Substitutions in a nanobody directed at a DUF952 domain protein

The starting design is a nanobody of 113 residues that has no reliably predicted position on its target, a DUF952 domain protein from Basidiomycota. All structures and binding effects described here come from computation rather than measurement.

The target sequence is: MSEKQPAPSTINYVYKIVTASSVNPRYTFPRPIPASHVFALSELEANDGFIHLSTAGQLSGTLNRFFKDDPQVVLLKCDYKRLSGWKVVKWEPASNGANFPHLYAQLEGENVESFKDLVKGQGETSWDAALQRARQEGWLQD

The starting nanobody is: EVQLVESGGGVVQPGGSLRLSCVASRITDSGNLRAWYRQTPGNQRDWLATILFGGQAVYADSVKGRFTVSRDNAKNTVYLQMNSLRPEDTALYYCRDPPHNYWGQGTLVTVSS

This is the structural model for those sequences.
């Protein structure tokens, strides 16, 4: 098989970055999340035809590039094997050659194991410290 | 391979309505998402709307309030209801199965007096 190396059996979780409802109320979701809840697609995702997901290691680059000015986001944590066992996830290259997980289905509450409000601390110019805190807490896992 | 067949195109006066259909020839594991696009000569395809399995939809600004997408999952069919049609809506209309990136042949809509 000559395809690019996917994120194989060593990946346990993939994450959806959600714009905070305080930034855009279109992305509000109930808490606790009902199993049947369907998360909103962005226009980009609707046009692309898939939902953009990230591994834990990919979150820093994505957040710092596309969410740099947001004061907070929500991360939705999904068990990769459970998600990919029932829904189509393709690992497709970005412009830098790295493969990112793309979900070709709607994302529902039953696909989400837990979520976290990720907030940049005062004076923090990037998401790196917030992500490090989430790892130290044991929530953000590979 | 899934084949998508659009139908319902035709010639209509400005202000008129048309309903397009998109039938998938076979059931797929990718029936969760369907999308509509249109294309005018010399331009790339413009995204119009995407509908989720449960019926929720997202629309491009250019068609919000005039176009409505719906689906009948039992018939493997997606519809595009187009109201208040304008000459600039004249185009070849396509449906898409995003997980497999399949496109239909398109159905022509002409809006002219």
């Amino acid at each position: 098989m000559s395809e690019k190396q996917p994120a194989p059996s060593t990946i346990n979780y993939v994450y959806k970055i959600v714009t905070a409802s305080s930034v855009n109320p279109r992305y509000t979701f109930p808490r606790p999340i009902p199993a049947s809840h369907v998360f909103a697609l962005s226009e980009l995702e609707a046009n692309d035809g898939f939902i953009h997901l990230s591994t834990a290691g990919q979150l820093s680059g994505t957040l710092n590039r596309f969410f740099k000015d947001d004061p907070q986001v929500v991360l939705l944590k999904c068990d990769y094997k459970r998600l990919s066992g029932w829904k189509v996830v393709k690992w497709e290259p970005a412009s830098n050659g790295a493969n990112f997980p793309h979900l070709y289905a709607q994302l529902e509450g039953e696909n989400v194991e837990s979520f976290k409000d990720l907030v940049k601390g005062q004076g923090e110019t990037s998401w790196d410290a917030a992500l490090q805190r989430a790892r130290q807490e044991g929530w953000l896992q590979d | 391979e899934v084949q998508l067949v659009e139908s319902g195109g035709g010639v209509v006066q400005p202000g008129g309505s048309l309903r397009l259909s998109c039938v998938a020839s076979r059931i797929t594991d990718s029936g969760n998402l369907r999308a509509w696009y249109r294309q005018t000569p010399g331009n790339q395809r413009d995204w119009l709307a995407t509908i989720l399995f449960g019926g929720q939809a997202v629309y491009a600004d250019s068609v919000k309030g005039r176009f409505t997408v719906s689906r009948d999952n039992a018939k493997n069919t997606v519809y595009l209801q187009m109201n208040s049609l304008r000459p600039e809506d004249t185009a070849l209309y396509y449906c898409r199965d995003p997980p497999h990136n399949y496109w239909g042949q398109g159905t022509l809509v002409t809006v002219s007096s």

Residues are numbered consecutively along each chain, without an antibody numbering scheme. Each step alters the template, meaning the best design so far, and is judged against it.

The first step changes Leu52 to Tyr in CDR2, the nanobody's second binding loop. Because the template's placement is uncertain, the leucine has no assignable partners. The predicted effect is negative. The tyrosine variant is not reliably placed either, so contacts offer no explanation.

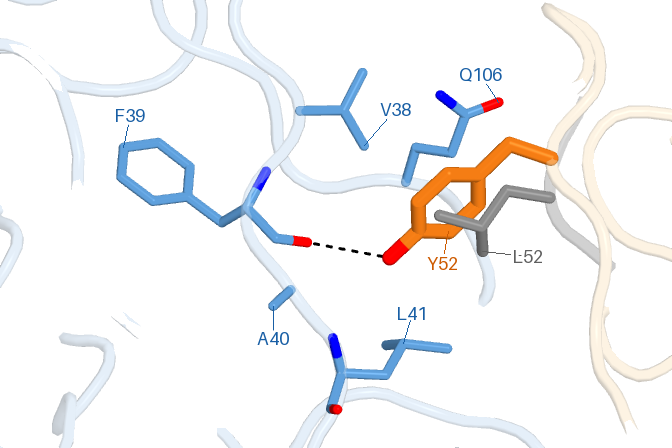
Leu52 to Tyr near target Val38, Leu41 and Gln106, with the old side chain in gray, the new one in orange and target residues in blue. Dashes in these pictures mark polar contacts in a single prediction; only those that persist from model to model count as bonds in the text.

The next step changes the same residue, Leu52, to His, a smaller and more polar ring than tyrosine. This substitution is disfavored by the calculation. The nanobody still has no settled position, and the starting design remains the template.

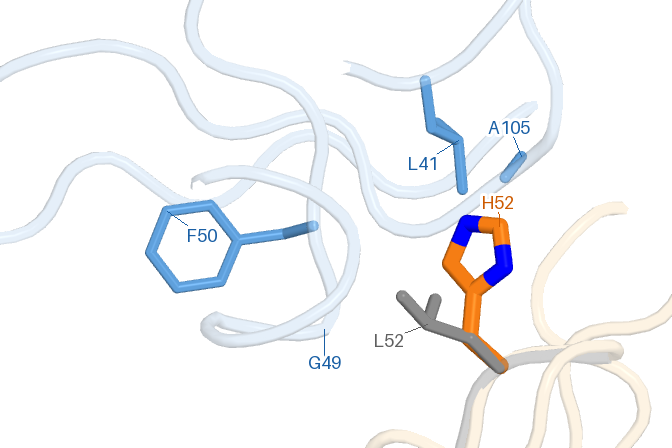
Leu52 to His near target Leu41, Gly49 and Phe50, with the old binder laid onto the new pose.

Further along CDR2, Gly54, which also has no defined partners, is changed to Arg. The substitution is predicted to be beneficial, and the variant becomes the template. A defined complex now appears, in which Arg54 forms a salt bridge with target Glu108 and a hydrogen bond to the backbone of target Ser36. It also lies against target Gln106 and hydrogen bonds to it through its own backbone. A long, positive side chain reaching an acidic partner probably supplies an anchor that glycine cannot.

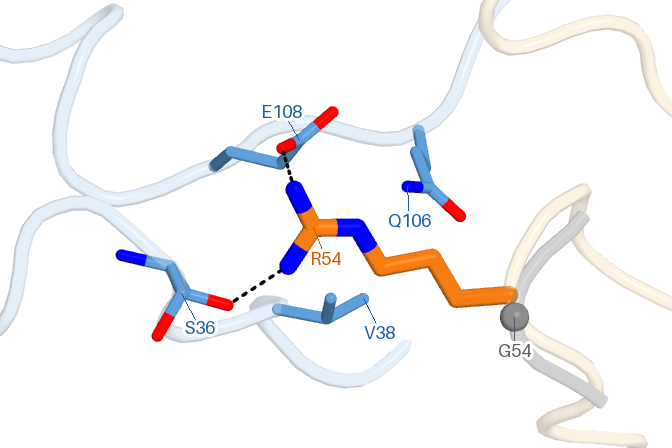
Gly54 to Arg, with target Ser36, Gln106 and Glu108.

One step then combines Leu52 to Phe, Val58 to Met and Pro99 to Phe. In the template, Leu52 touches target Leu41 and Gln106, and Val58, also in CDR2, touches target Leu41, Glu43 and Ala46. Pro99, in CDR3, rests on target Tyr104 while its backbone hydrogen bonds to target Lys90. The variant underperforms badly in silico. Its placement becomes uncertain, and this step alone cannot show which substitution is responsible.

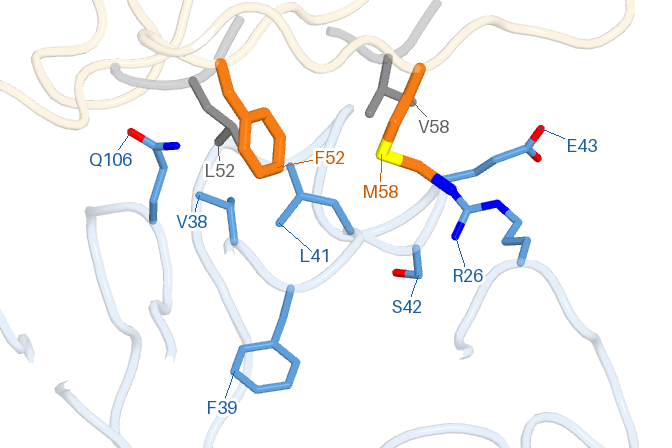
Val58 to Met and Leu52 to Phe, with target Leu41, Ser42, Glu43 and Gln106.

Leu52 to Phe is next made alone, replacing the leucine that meets target Leu41 and Gln106 with an aromatic ring. The predicted effect is strongly negative. No dependable complex remains, which suggests that the ring is poorly accommodated among this template's other side chains.

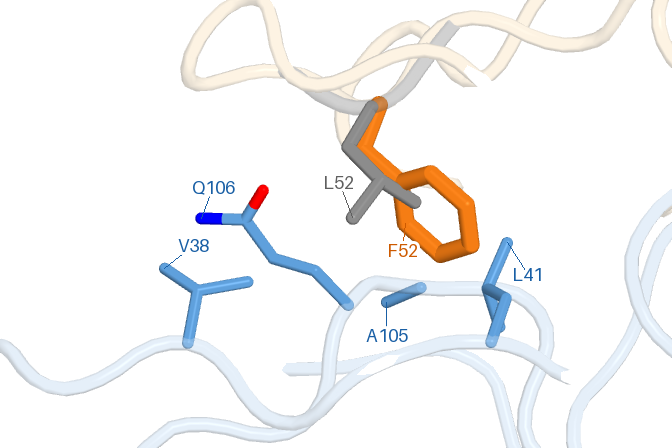
Leu52 to Phe near target Leu41, Ala105 and Gln106, with the variant laid onto the earlier design's pose.

In CDR1, Leu33 to Val shortens a side chain that touches target Gly49 and Ala105. The calculation strongly disfavors it. The nanobody loses its defined position, perhaps because nothing in this template makes up for the packing that the longer leucine provides.

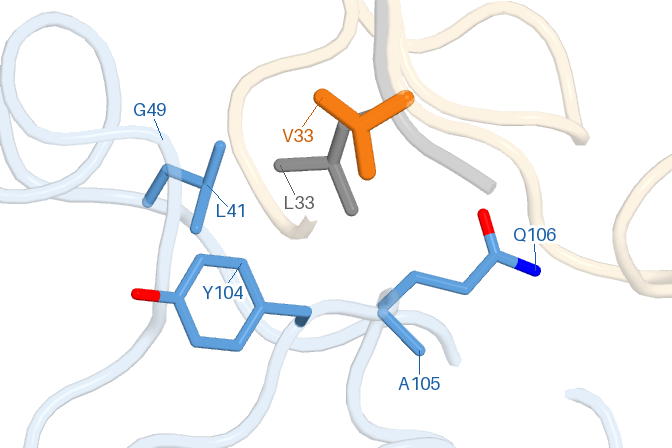
Leu33 to Val near target Gly49, Tyr104 and Ala105, with the variant laid onto the earlier design's pose.

Leu52 to Asp puts a negative charge in place of the hydrocarbon lying against target Leu41 and Gln106. It is predicted to be deleterious. The new contacts cannot be assigned, but a carboxylate is costly to remove from water and is probably a poor partner for the target's leucine.

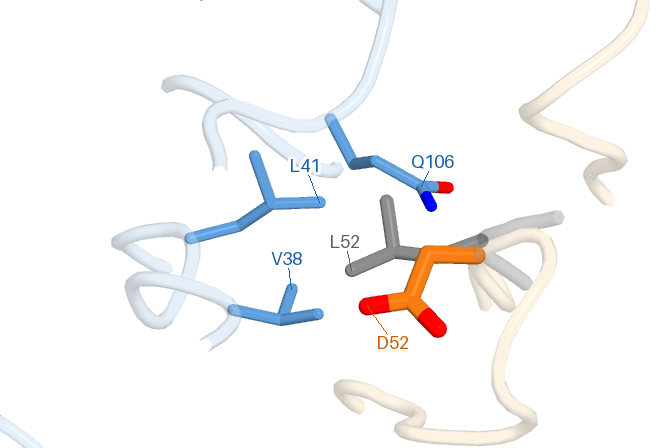
Leu52 to Asp, with target Val38, Leu41 and Gln106.

The following step makes Arg54 to Gly, Val58 to Met and Pro99 to Phe. Arg54 holds the salt bridge to target Glu108, Val58 meets target Leu41, Glu43 and Ala46, and Pro99 meets target Lys90 and Tyr104. Together they have a large negative predicted effect. The complex is no longer well defined; loss of the arginine anchor is a plausible contributor, although it is not isolated here.

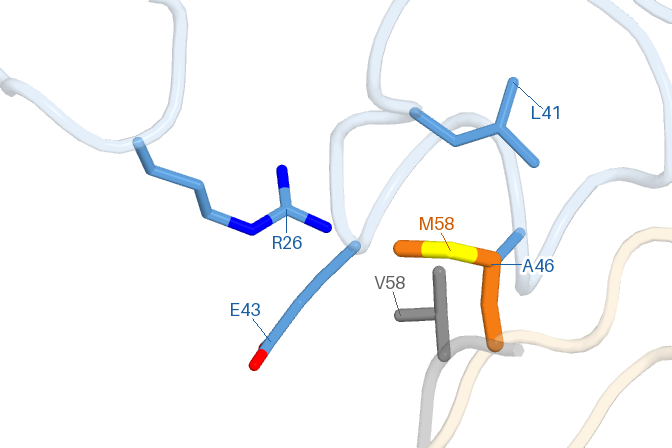
Val58 to Met, with target Arg26, Leu41, Glu43 and Ala46.

Within CDR2, Arg54 to Glu, Gln56 to Arg and Val58 to Ala are made together. They replace the partner of target Glu108, a glutamine touching target Val38, and the valine against target Leu41, Glu43 and Ala46. This set is heavily disfavored by the calculation. No reliable placement is found. Repulsion between the new Glu54 and target Glu108 may contribute, as may the reduced packing surface of alanine.

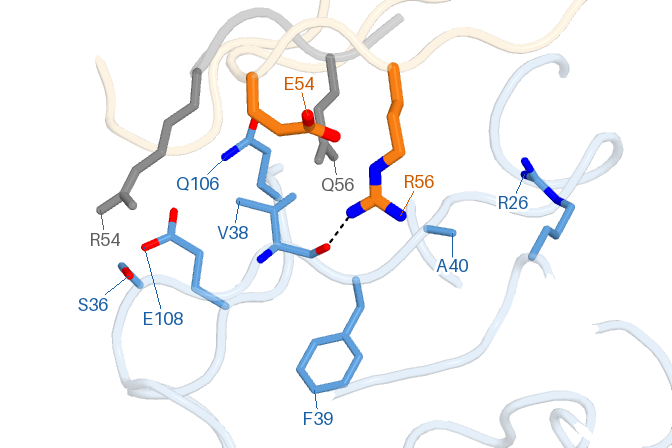
Arg54 to Glu and Gln56 to Arg, with target Val38, Phe39, Gln106 and Glu108.

Another step joins Leu33 to Val, Leu52 to Phe and Val58 to Met. The old residues cover adjoining parts of the target: Gly49 and Ala105 for the first, Leu41 and Gln106 for the second, and Leu41, Glu43 and Ala46 for the third. The variant outperforms the template by a wide margin in silico, and all three substitutions are carried forward.

Val33 now touches target Tyr104, Phe52 spreads across target Leu41, Gly49, Tyr104 and Ala105, and Met58 adds target Ser42 to the valine's former partners. Binder Gln56 gains contact with target Leu41 and a hydrogen bond to the backbone of target Phe39, while Arg54 now packs against target Glu108 as well as pairing with its charge. The cost is a salt bridge from binder Lys64 to target Glu43 and a hydrogen bond from binder Arg96 to the backbone of target Asp48.

Val33 and Phe52 are each strongly disfavored alone, so the effects are not additive. Since the ring takes over the target residues that Leu33 used to touch, a likely reading is that the smaller valine makes room and the phenylalanine fills it. The share due to Met58 cannot be separated.

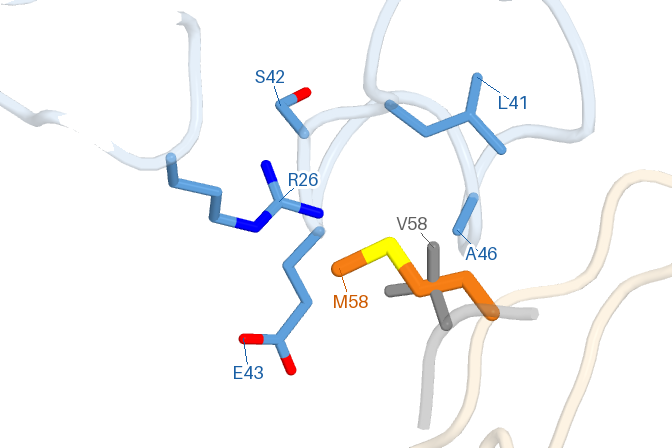
Val58 to Met, with target Leu41, Ser42, Glu43 and Ala46.

On this template, Arg54 to Gly and Met58 to Val are combined with Pro99 to Ala. Arg54 engages target Gln106 and Glu108, Met58 lies along target Leu41, Ser42, Glu43 and Ala46, and Pro99 still meets target Lys90 and Tyr104. The combination is predicted to be highly deleterious. Ala99 preserves the proline's contacts, but Gly54 offers only a backbone hydrogen bond to target Gln106, Val58 reaches only target Leu41 and Ala46, and Phe52 loses target Gly49. The missing salt bridge and thinner CDR2 packing are the likely causes.

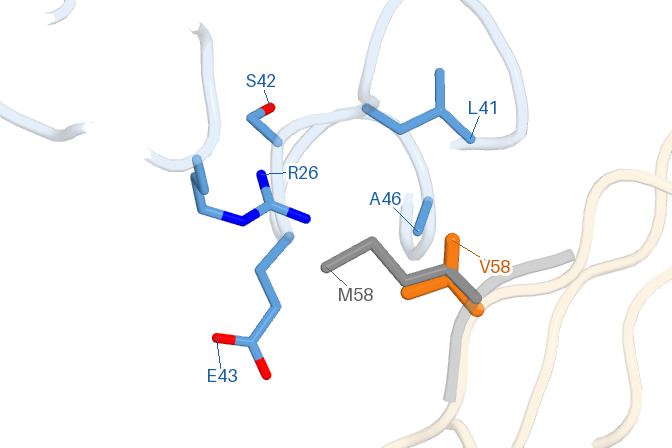
Met58 to Val, with target Leu41, Ser42, Glu43 and Ala46.

Pro99 to Phe, made alone, puts an aromatic ring at the position that touches target Tyr104 and hydrogen bonds through its backbone to target Lys90. The predicted effect is sharply negative. The nanobody can no longer be placed with confidence, possibly because a bulky, rigid ring fits poorly beside these two residues.

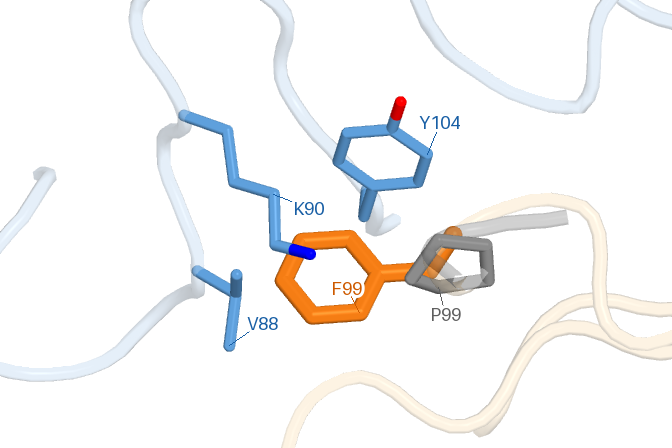
Pro99 to Phe near target Val88, Lys90 and Tyr104, with the variant laid onto the earlier design's pose.

Arg54 to Gly and Met58 to Val are next accompanied by Pro99 to Ile. The old residues supply, respectively, the salt bridge to target Glu108, packing around target Ser42 and Glu43, and contact with target Lys90 and Tyr104. In silico, the variant greatly underperforms. Ile99 keeps the proline's partners, and the backbones of binder Gly54 and Gly55 both hydrogen bond to target Gln106. These bonds apparently do not repay the lost salt bridge and the shorter reach of Val58.

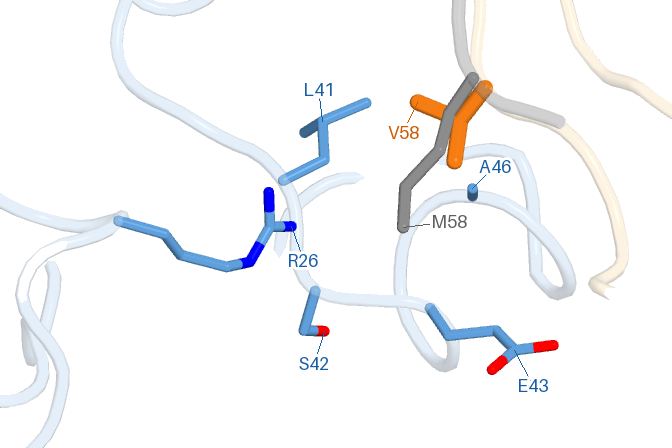
Met58 to Val, shown with target Arg26, Leu41, Ser42 and Glu43.

A step spanning CDR1 and CDR3 makes Asp29 to Asn, Val33 to Ile and Pro99 to Ser. Asp29 has no consistent partner, Val33 touches target Tyr104, and Pro99 meets target Tyr104 and Lys90. The calculation strongly disfavors the set. With no dependable complex to inspect, crowding of binder Phe52 by the larger Ile33 is only one possibility.

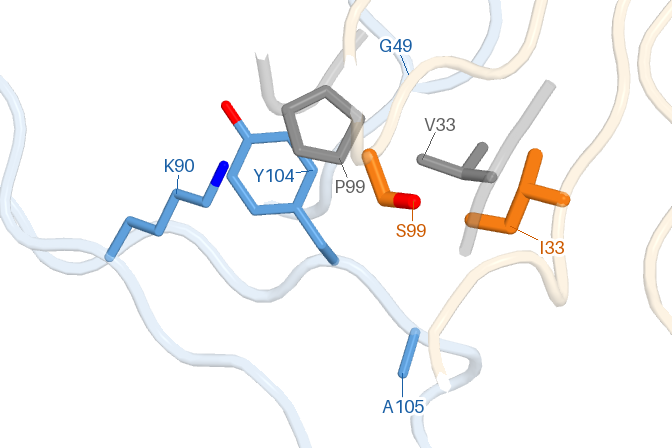
Pro99 to Ser and Val33 to Ile, with target Gly49, Lys90, Tyr104 and Ala105.

Ser30 to Asp, Gly31 to Asn and Pro99 to Lys alter the same two loops. Ser30 only grazes target Trp86 and Val88, Gly31 brushes target Val88 and Tyr104, and Pro99 sits against target Lys90 and Tyr104. These substitutions are predicted to be severely deleterious. The placement becomes uncertain. A lysine beside target Lys90 could be repelled, although the CDR1 substitutions may also matter.

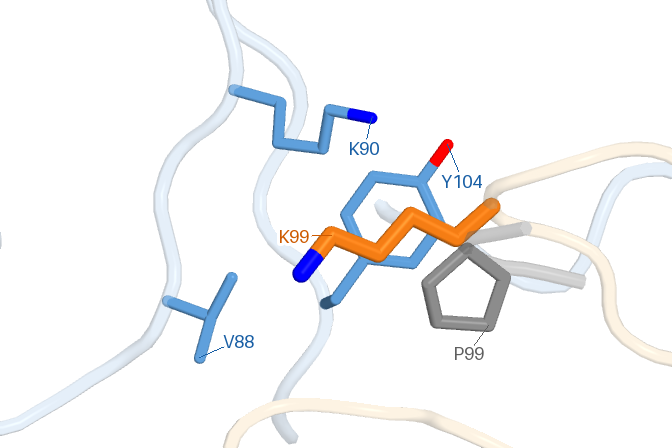
Pro99 to Lys, with target Val88, Lys90 and Tyr104.

Thr50 to Ser removes one methyl group from a CDR2 residue that rests on target Ala46 and hydrogen bonds to its backbone. The predicted effect is large and negative. Although serine retains a hydroxyl, no well-defined complex survives, suggesting that the methyl provides packing or holds the hydroxyl in a useful orientation.

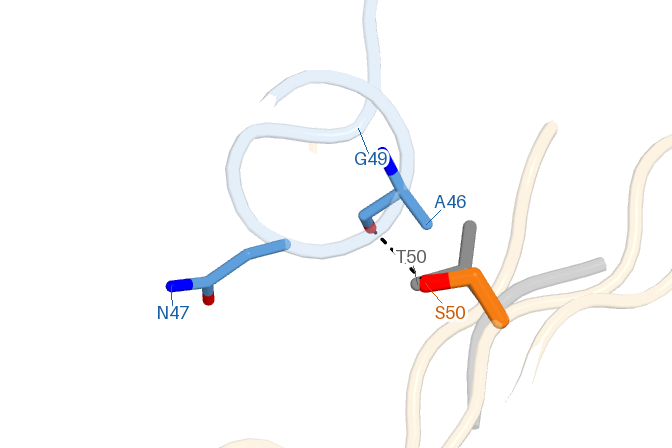
Thr50 to Ser, with target Ala46, Asn47 and Gly49.

Gln56 to Glu exchanges an amide for a carboxylate of similar shape. The glutamine touches target Val38, Leu41 and Gln106, hydrogen bonds to the backbone of target Phe39, and uses its own backbone to bond to target Gln106. The variant is strongly disfavored by the calculation. The nanobody shifts, leaving Glu56 against target Gln106, bonded to that residue's backbone and close to the like charge of target Glu108. Met58 gains target Ala40, but Thr50, Phe52 and Arg54 lose packing against target Ala46, Gly49 and Gln106, respectively. Charge repulsion and loss of the amide's hydrogen bond donor probably both contribute.

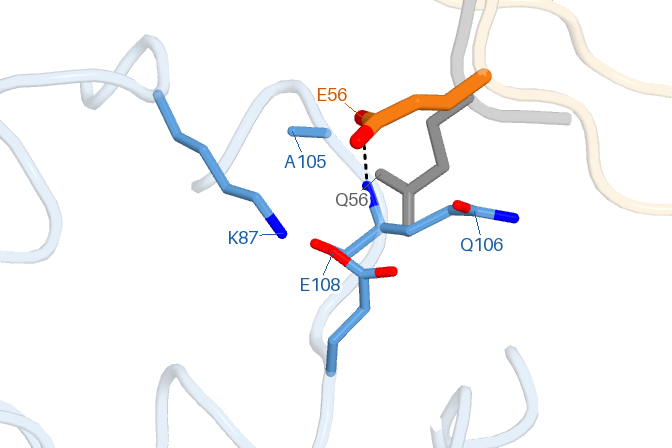
Gln56 to Glu near target Ala105, Gln106 and Glu108, with the old binder laid onto the new pose.

Pro99 to Glu introduces a flexible acidic side chain where proline touches target Tyr104 and makes a backbone hydrogen bond to target Lys90. The substitution is predicted to be highly beneficial and is kept. Glu99 lies against both target residues and forms a salt bridge with the lysine in place of the backbone bond, while binder Asn32 gains contact with target Tyr104. Charge complementarity is the likely reason, since none of the other residues tried at this position can pair with a positive charge in this way.

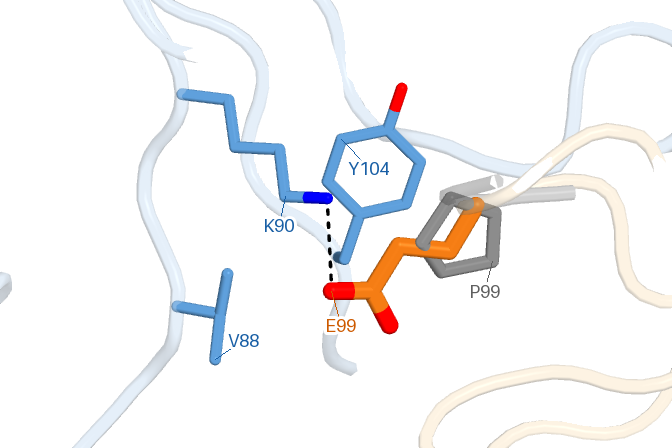
Pro99 to Glu, with target Val88, Lys90 and Tyr104.

This variant is the best design overall, and its sequence is: EVQLVESGGGVVQPGGSLRLSCVASRITDSGNVRAWYRQTPGNQRDWLATIFFRGQAMYADSVKGRFTVSRDNAKNTVYLQMNSLRPEDTALYYCRDPEHNYWGQGTLVTVSS

It carries Leu33 to Val, Leu52 to Phe, Gly54 to Arg, Val58 to Met and Pro99 to Glu. It far outperforms the starting design in silico, and its interface is predicted with confidence.

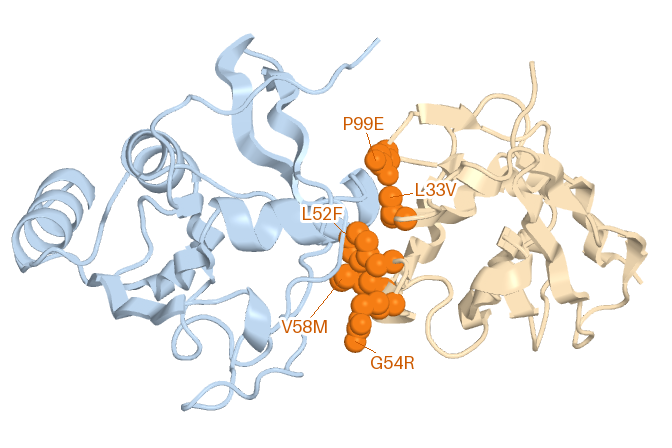
The whole final complex, with the target in pale blue, the binder in pale orange and the side chains that differ from the start as orange spheres.

Against this target, the predictions favor a closely fitted hydrophobic center flanked by complementary charges. At the center, binder Phe52 covers target loop residues Leu41, Gly49, Phe50, Tyr104, Ala105 and Gln106. Its ring is favored only in the company of the small Val33, which now touches target Gly49, and the long Met58, which reaches from target Leu41 to the helical Glu43 and Ala46. On the flanks, the preferred residues are a positive Arg54 for target Glu108 and a negative Glu99 for target Lys90.

The predictions also favor keeping the neutral amide of Gln56 and the branched, hydroxyl-bearing Thr50, both of which hydrogen bond to the target backbone. Framework Tyr37 bonds to the backbone of target Asn47, framework Trp47 rests on target Glu43, Ala46 and Asn47, and binder Pro98 touches target Gly49, although no step tests these positions. The changes to avoid are an acidic residue near target Glu108, loss of the arginine at 54, serine at 50, phenylalanine or probably lysine at 99, and resizing position 33 or 52 on its own.